Redesigning a minibinder against 2-iminobutanoate/2-iminopropanoate deaminase

The surface covered by this binder was made of loops: one rich in proline and acidic residues, one carrying an arginine and a histidine, and one presenting a histidine beside a phenylalanine. They belong to the target, 2-iminobutanoate/2-iminopropanoate deaminase from Pseudomonadota.

The target sequence was: MDMKFIKVPDLPEPAGHYSPAVSANGFVFVAGQLPRDAHGVVPAGIDAQVRQAFANVDAVLRAAGSSLERIVSVTVYVTDIDNWPTVNAAYAAVLGNHKPARTIAVSPQLHFGCLLELQVVALA

The starting design, a 68-residue minibinder that met these loops with two helices, was: SEEDEEREERLAAQLRALEAREEELEDQIHRAGGEERARLEAQLEATQEERRRVYDEWKAVKERLRAQ

In silico complex, binder last:
């Protein structure tokens, strides 16, 4: 089994005890992505946050040699289930015809006032 | 250059330290109220401003090294 701890070129290594992603057995396991950009800014509004979180996922996947089209599973954490229709509309707009397996979960609070977080598994 | 490599390492360490401080402040803010929360929020904002400045400098050094 070949396990690869992914580093993202445009980001420093995380301060916490985790990697941005781990590649193993033909899959890439992406650490949870909050909608914070490289400067730590959380954009206003759900649509912008979904787009930022997917931009972060895309950067990690590309560092691993993968892409958004190779995602097989997404867990979407939302702080308030009442936001789901708006989150879902933005999610579908980002992924278009690509429909990975999906789970929705409530996480009552996320750091930095974020409204959602993405957990992703993709093909390598 | 050797100087750029050393500077990149220093800036990366600073970014990790600032990120860790932001996470610690966020945890404290979550549990705080009133004047204490306001003070912690001001500290978080100041830490984020410093991290943005250090990040921009780190990114510039990384670009010089990548172009070598």
């Amino acid at each position: 089994m070949d396990m690869k701890f992914i580093k993202v070129p445009d980001l420093p290594e995380p301060a916490g005890h985790y990697s941005p992603a781990v590649s193993a057995n033909g899959f890439v396991f992406v650490a949870g992505q909050l909608p914070r950009d490289a400067h730590g800014v959380v954009p206003a509004g759900i649509d912008a946050q979904v787009r930022q979180a997917f931009a972060n996922v895309d950067a990690v996947l590309r560092a691993a040699g993968s892409s958004l089209e190779r995602i097989v599973s997404v867990t979407v954490y939302v702080t308030d289930i009442d936001n789901w229709p708006t989150v879902n509309a933005a999610y579908a707009a980002v992924l278009g015809n690509h429909k990975p397996a999906r789970t929705i979960a409530v996480s009552p609070q996320l750091h930095f006032g974020c409204l959602l977080e993405l957990q992703v598994v993709a093909l390598a | 250059s050797e100087e750029d490599e050393e500077r990149e390492e220093r800036l990366a360490a600073q970014l990790r330290a600032l990120e860790a401080r932001e996470e610690e402040l966020e945890d404290q803010i979550h549990r705080a109220g009133g004047e204490e929360r306001a003070r912690l929020e001001a500290q978080l904002e100041a830490t984020q401003e410093e991290r943005r400045r250090v990040y921009d400098e780190w990114k510039a050094v990384k670009e010089r090294l990548r172009a070598q």

All structures and binding outcomes here came from computation, and none was measured. Each mutant was built on the best design so far, the baseline, and compared with it. Replacements were always in the binder.

The first mutant, Gln48→Arg/Asp56→Val, ranked far lower than the start. Binder Asp56 had hydrogen-bonded to target His39, which a valine side chain cannot do. Arg48 merely traded glancing contacts with target Arg36 and Phe112 for equally faint ones around target Gly40, so nothing obvious made up for the loss.

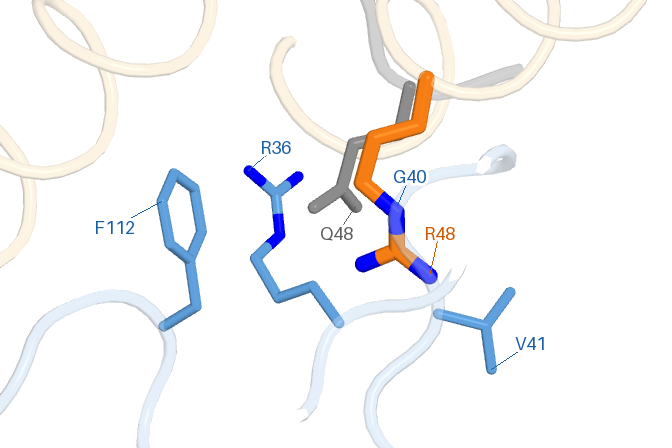
Gln48→Arg is shown with the old side chain in gray, the new one in orange, and target Arg36, Gly40, Val41 and Phe112 in blue. Dashes in these pictures mark polar contacts in a single prediction; the text counts only contacts that most of the models share.

With Glu19→Tyr/Glu22→Asp, predicted binding was greatly reduced. Binder position 19 moved from target Ala15 to Pro12, while the shorter Asp22 kept both the salt bridge to target Arg36 and the packing against Phe112. These modest shifts did not explain so large a drop.

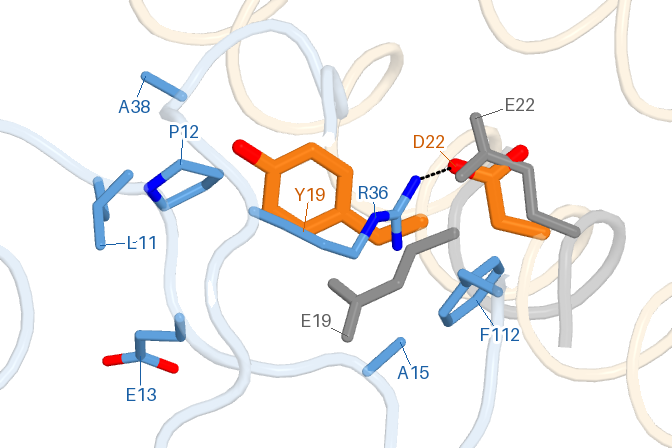
Glu19→Tyr/Glu22→Asp is shown with target residues including Pro12, Ala15, Arg36 and Phe112.

The modelled interface deteriorated with His30→Leu/Lys62→Tyr. Leucine still lay against target Gln109 but could not reproduce the histidine's hydrogen bond to it. Tyr62 gained packing against target Asp10, perhaps too little to compensate.

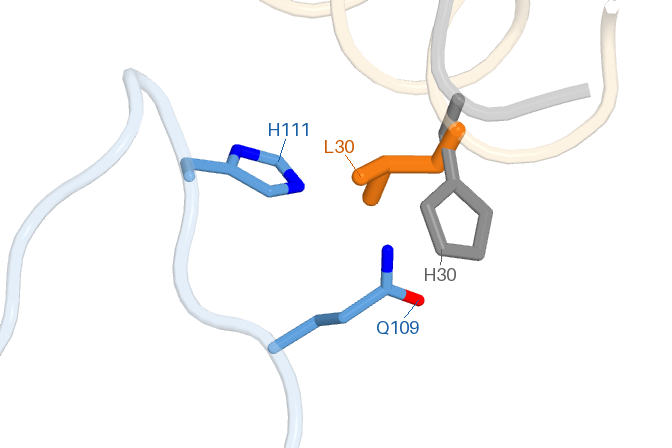
His30→Leu is shown beside target Gln109 and His111.

Glu22→Gln/Glu26→Asp left predicted binding essentially unchanged and was not kept. Neutral Gln22 exchanged the salt bridge to target Arg36 for a hydrogen bond to the backbone of target His39, and binder Glu19 took over the bridge. Asp26 added a hydrogen bond to target His111, while binder Asp56 lost its bond to target His39. Gains and losses may have cancelled.

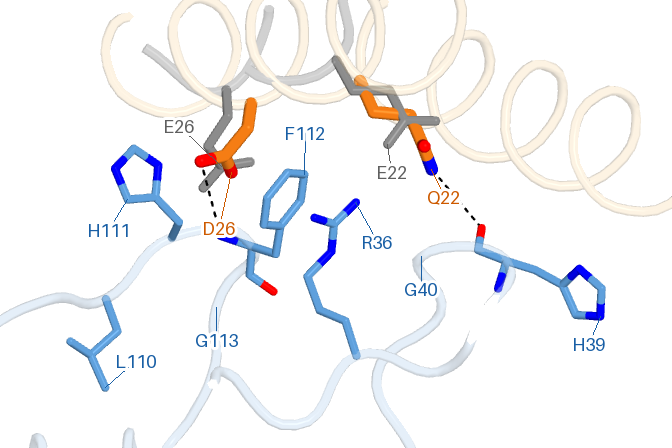
Glu22→Gln/Glu26→Asp appears with target residues including Arg36, His39, His111 and Phe112.

Arg16→Leu/Tyr55→Val was predicted to be very harmful. Leu16 settled against target Glu13 and Ala15, which arginine had only grazed. However, the small valine gave up the tyrosine's hydrogen bond to the backbone of target Asp10 and its packing against Ala38, keeping only His39. The tyrosine had spanned two target loops, and losing that link was a plausible cause.

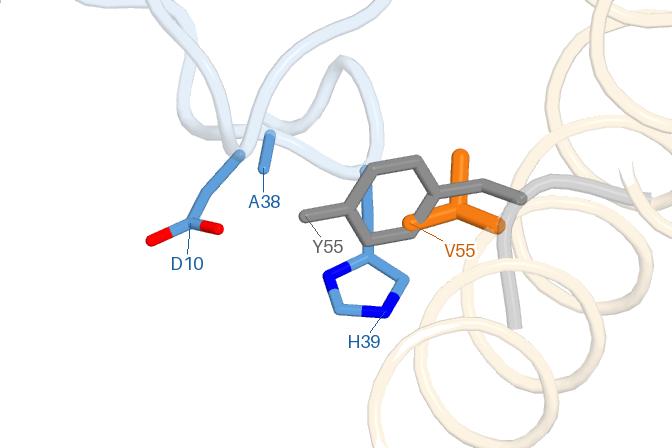
Tyr55→Val is shown with target Asp10, Ala38 and His39.

Arg16→Ile/Glu26→Asp ranked higher and became the baseline. Like leucine before it, Ile16 laid a hydrocarbon side chain against target Glu13 and Ala15. Asp26 preserved the packing against target His111 and Phe112 and the hydrogen bond to the Phe112 backbone, using a shorter, less flexible side chain. Either replacement could have helped, since neither was tested alone.

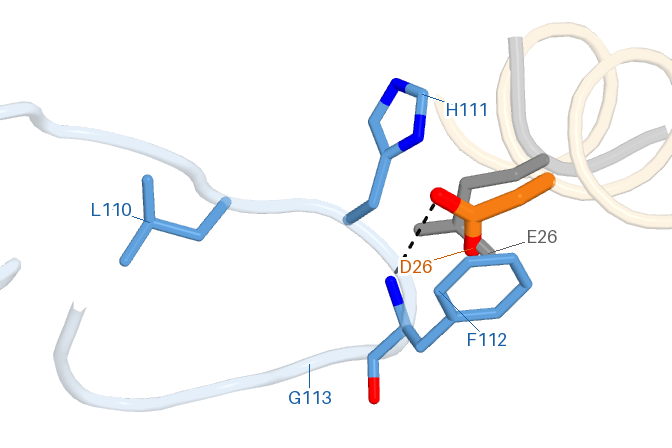
Glu26→Asp is shown with target Leu110, His111, Phe112 and Gly113.

Predicted binding was reduced by Asp27→Glu/Arg51→Glu. Binder Arg51 had sat close to target Arg36, so reversing its charge might have looked attractive. Yet neither new glutamate found a steady partner, and the hydrogen bonds from position 27 to target His111 and from position 51 to the backbone of target Ala38 disappeared.

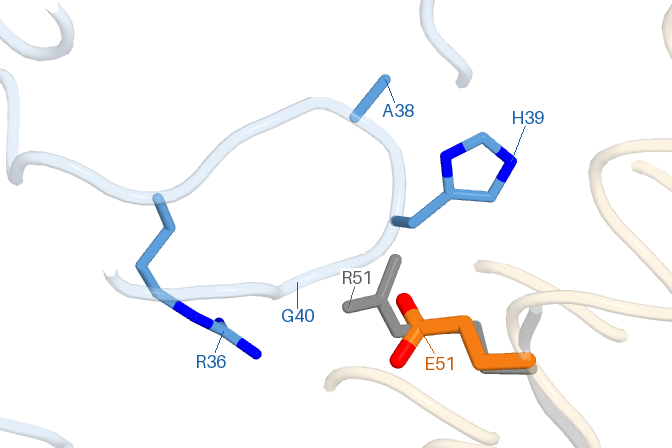
Arg51→Glu appears with target Arg36, Ala38, His39 and Gly40.

The mutant Ile16→Val/Arg52→Leu ranked lower. Valine, one carbon smaller, still reached target Ala15 but no longer Glu13. Leu52 stayed against target His39 without the arginine's hydrogen bond to its backbone. Both helices thus gave up some contact.

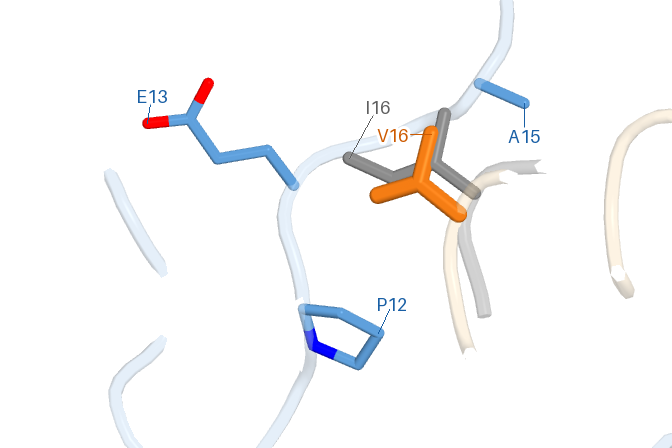
Ile16→Val is shown beside target Pro12, Glu13 and Ala15.

With Asp26→Ile/Trp58→Met, the modelled interface deteriorated severely. The binder could not be placed reliably, so its new contacts were unknown. Previously, Asp26 had held target His111 and Phe112, and the broad ring of Trp58 had covered target Asp10, Leu11 and Pro12. The pair may have removed two anchors at once.

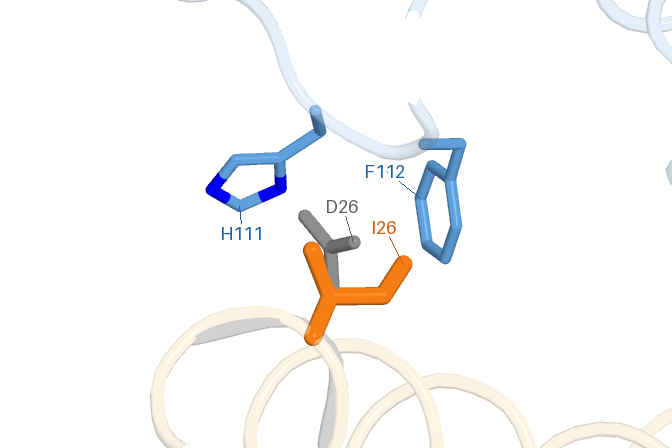
Asp26→Ile is shown with target His111 and Phe112, with the mutant laid onto the earlier design's pose.

Glu22→Ile/Trp58→Leu ranked far lower. Ile22 still touched target Phe112 but could not pair with Arg36, whose salt bridge again passed to binder Glu19. Leu58 made no lasting contact, suggesting that a smaller hydrophobic side chain could not stand in for tryptophan on the proline-rich loop.

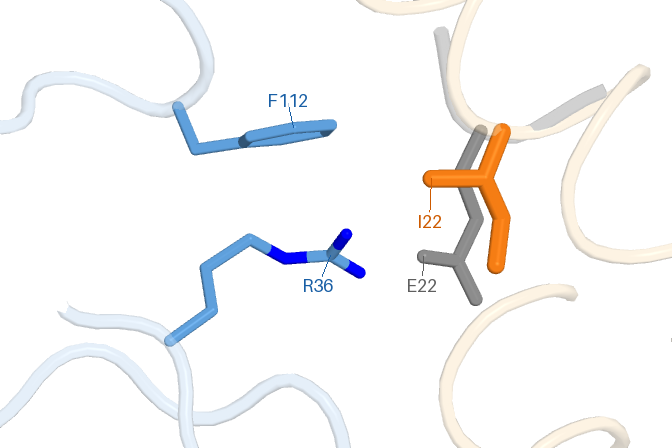
Glu22→Ile is shown with target Arg36 and Phe112.

For Asp26→Gly/Arg52→Lys, predicted binding was sharply reduced. Glycine, which has no side chain and tends to loosen helices, lost the aspartate's hold on target His111 and Phe112. Lys52 conserved the positive charge and the packing against target His39, but not the backbone hydrogen bond.

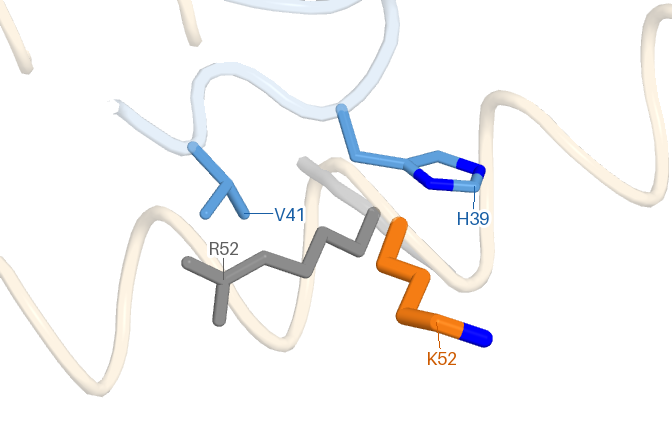
Arg52→Lys appears beside target His39 and Val41.

The modelled interface improved with Ala12→His/Leu44→Phe, and both replacements were carried forward. Where alanine had made no steady contact, binder His12 rested against target Pro12 and Glu13 and hydrogen-bonded to the Glu13 backbone. Phe44 packed against target Phe112, which leucine had only brushed in the baseline. The larger side chains probably filled gaps at two separate loops, although several contacts elsewhere also came and went.

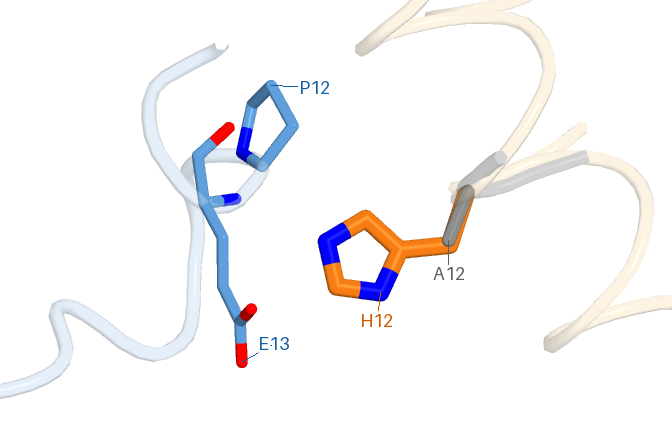
Ala12→His is shown with target Pro12 and Glu13.

Glu19→Lys/Phe44→Tyr was predicted to be harmful. Lys19 left target Ala15 for Pro12 and the Glu13 backbone, while Tyr44 kept target Phe112 and added a hydrogen bond to Arg36. These contacts did not explain the decline, though binder Lys59 also lost a salt bridge to target Asp10. Extra hydrogen bonds were evidently no guarantee.

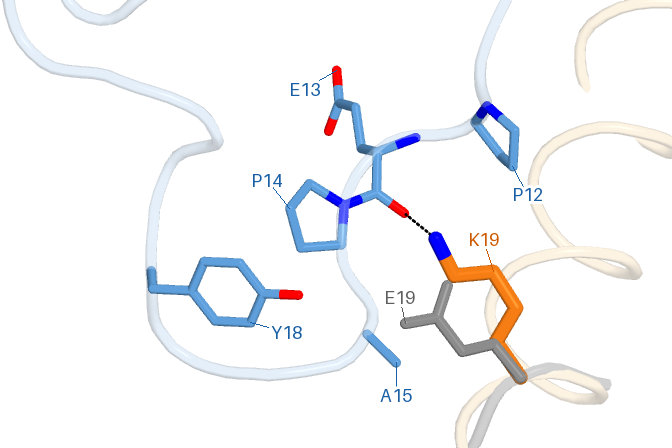
Glu19→Lys is shown with target Pro12, Glu13, Pro14, Ala15 and Tyr18.

With Glu23→Tyr/Lys59→Ile, predicted binding was improved, and this mutant became the baseline. Binder Glu23 had by then scarcely reached target Phe112, whereas tyrosine lay against both His111 and Phe112, a plausible match of ring to rings. Ile59 replaced the salt bridge to target Asp10 with simple packing. The separate contributions remained unknown.

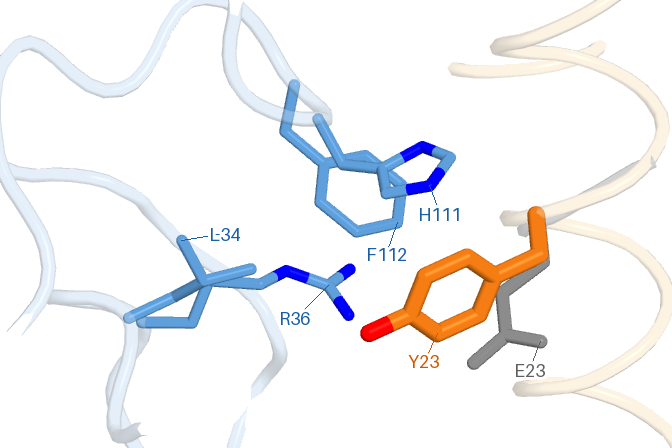
Glu23→Tyr appears with target Leu34, Arg36, His111 and Phe112.

Arg51→Leu/Tyr55→His ranked lower. Leucine removed the positive charge near target Arg36 but also lost contact with Gly40. His55 kept the hydrogen bond to the backbone of target Asp10 and the packing against His39, yet no longer reached Ala38. Thinner coverage of this loop may have outweighed any relief from repulsion.

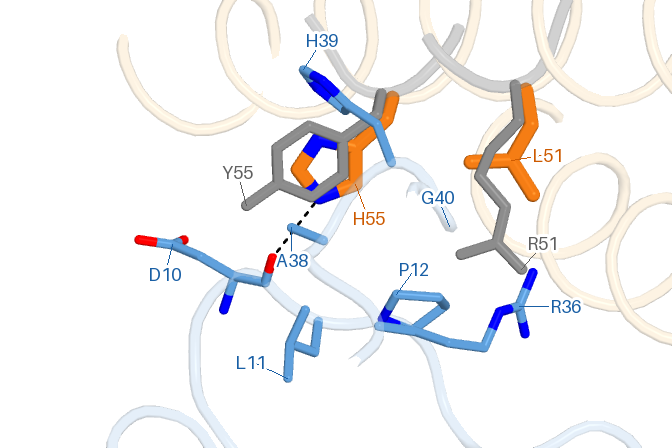
Arg51→Leu/Tyr55→His is shown with target residues including Asp10, Arg36, Ala38, His39 and Gly40.

His12→Arg/Lys62→Arg was predicted to be harmless but brought no clear gain, so the baseline stood. Binder Arg12 stayed against target Pro12 and formed a salt bridge to Glu13 in place of packing and a backbone hydrogen bond. Arg62 likewise swapped packing for a salt bridge at target Asp10. Charge pairs on a surface compete with water, which may explain the even trade.

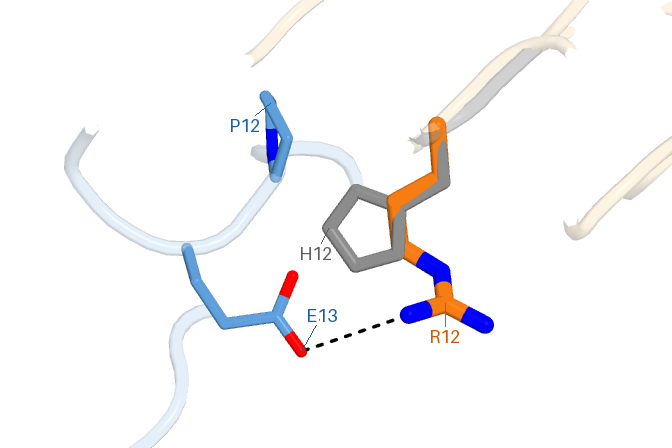
His12→Arg is shown beside target Pro12 and Glu13.

The best design overall carried Ala12→His/Arg16→Ile/Glu23→Tyr/Glu26→Asp/Leu44→Phe/Lys59→Ile. It ranked far higher than the start, and its interface was predicted with confidence.

Its sequence was: SEEDEEREERLHAQLIALEAREYELDDQIHRAGGEERARLEAQFEATQEERRRVYDEWIAVKERLRAQ

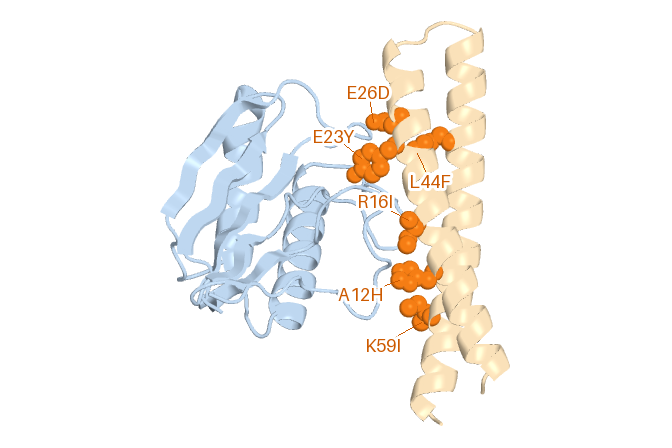
The whole final complex is shown with the target in pale blue, the binder in pale orange, and side chains that differ from the start as orange spheres.

So what did this target want? Because replacements came in pairs, the preferences at single positions are inferences. Along the target loop from Asp10 to Ala15, the predictions favored close packing, supplied by histidine at binder position 12, isoleucine at 16 and 59, and tryptophan at 58. Around target His111 and Phe112, they favored aromatic rings at binder positions 23 and 44 and a short, hydrogen-bonding aspartate at 26, with binder His30 bonding to target Gln109 nearby. On the target loop from Arg36 to Gly40, they favored keeping binder Arg51, Arg52 and Asp56, along with Tyr55, which linked that loop to target Asp10.

The predictions argued against shrinking binder Trp58 or Tyr55, removing the acid at 26, or exchanging Glu19 for tyrosine or lysine. Nor did they reward mutants simply for adding salt bridges or removing a like charge. On the whole, they favored adding packing against these loops while preserving the aromatic and polar anchors already in place.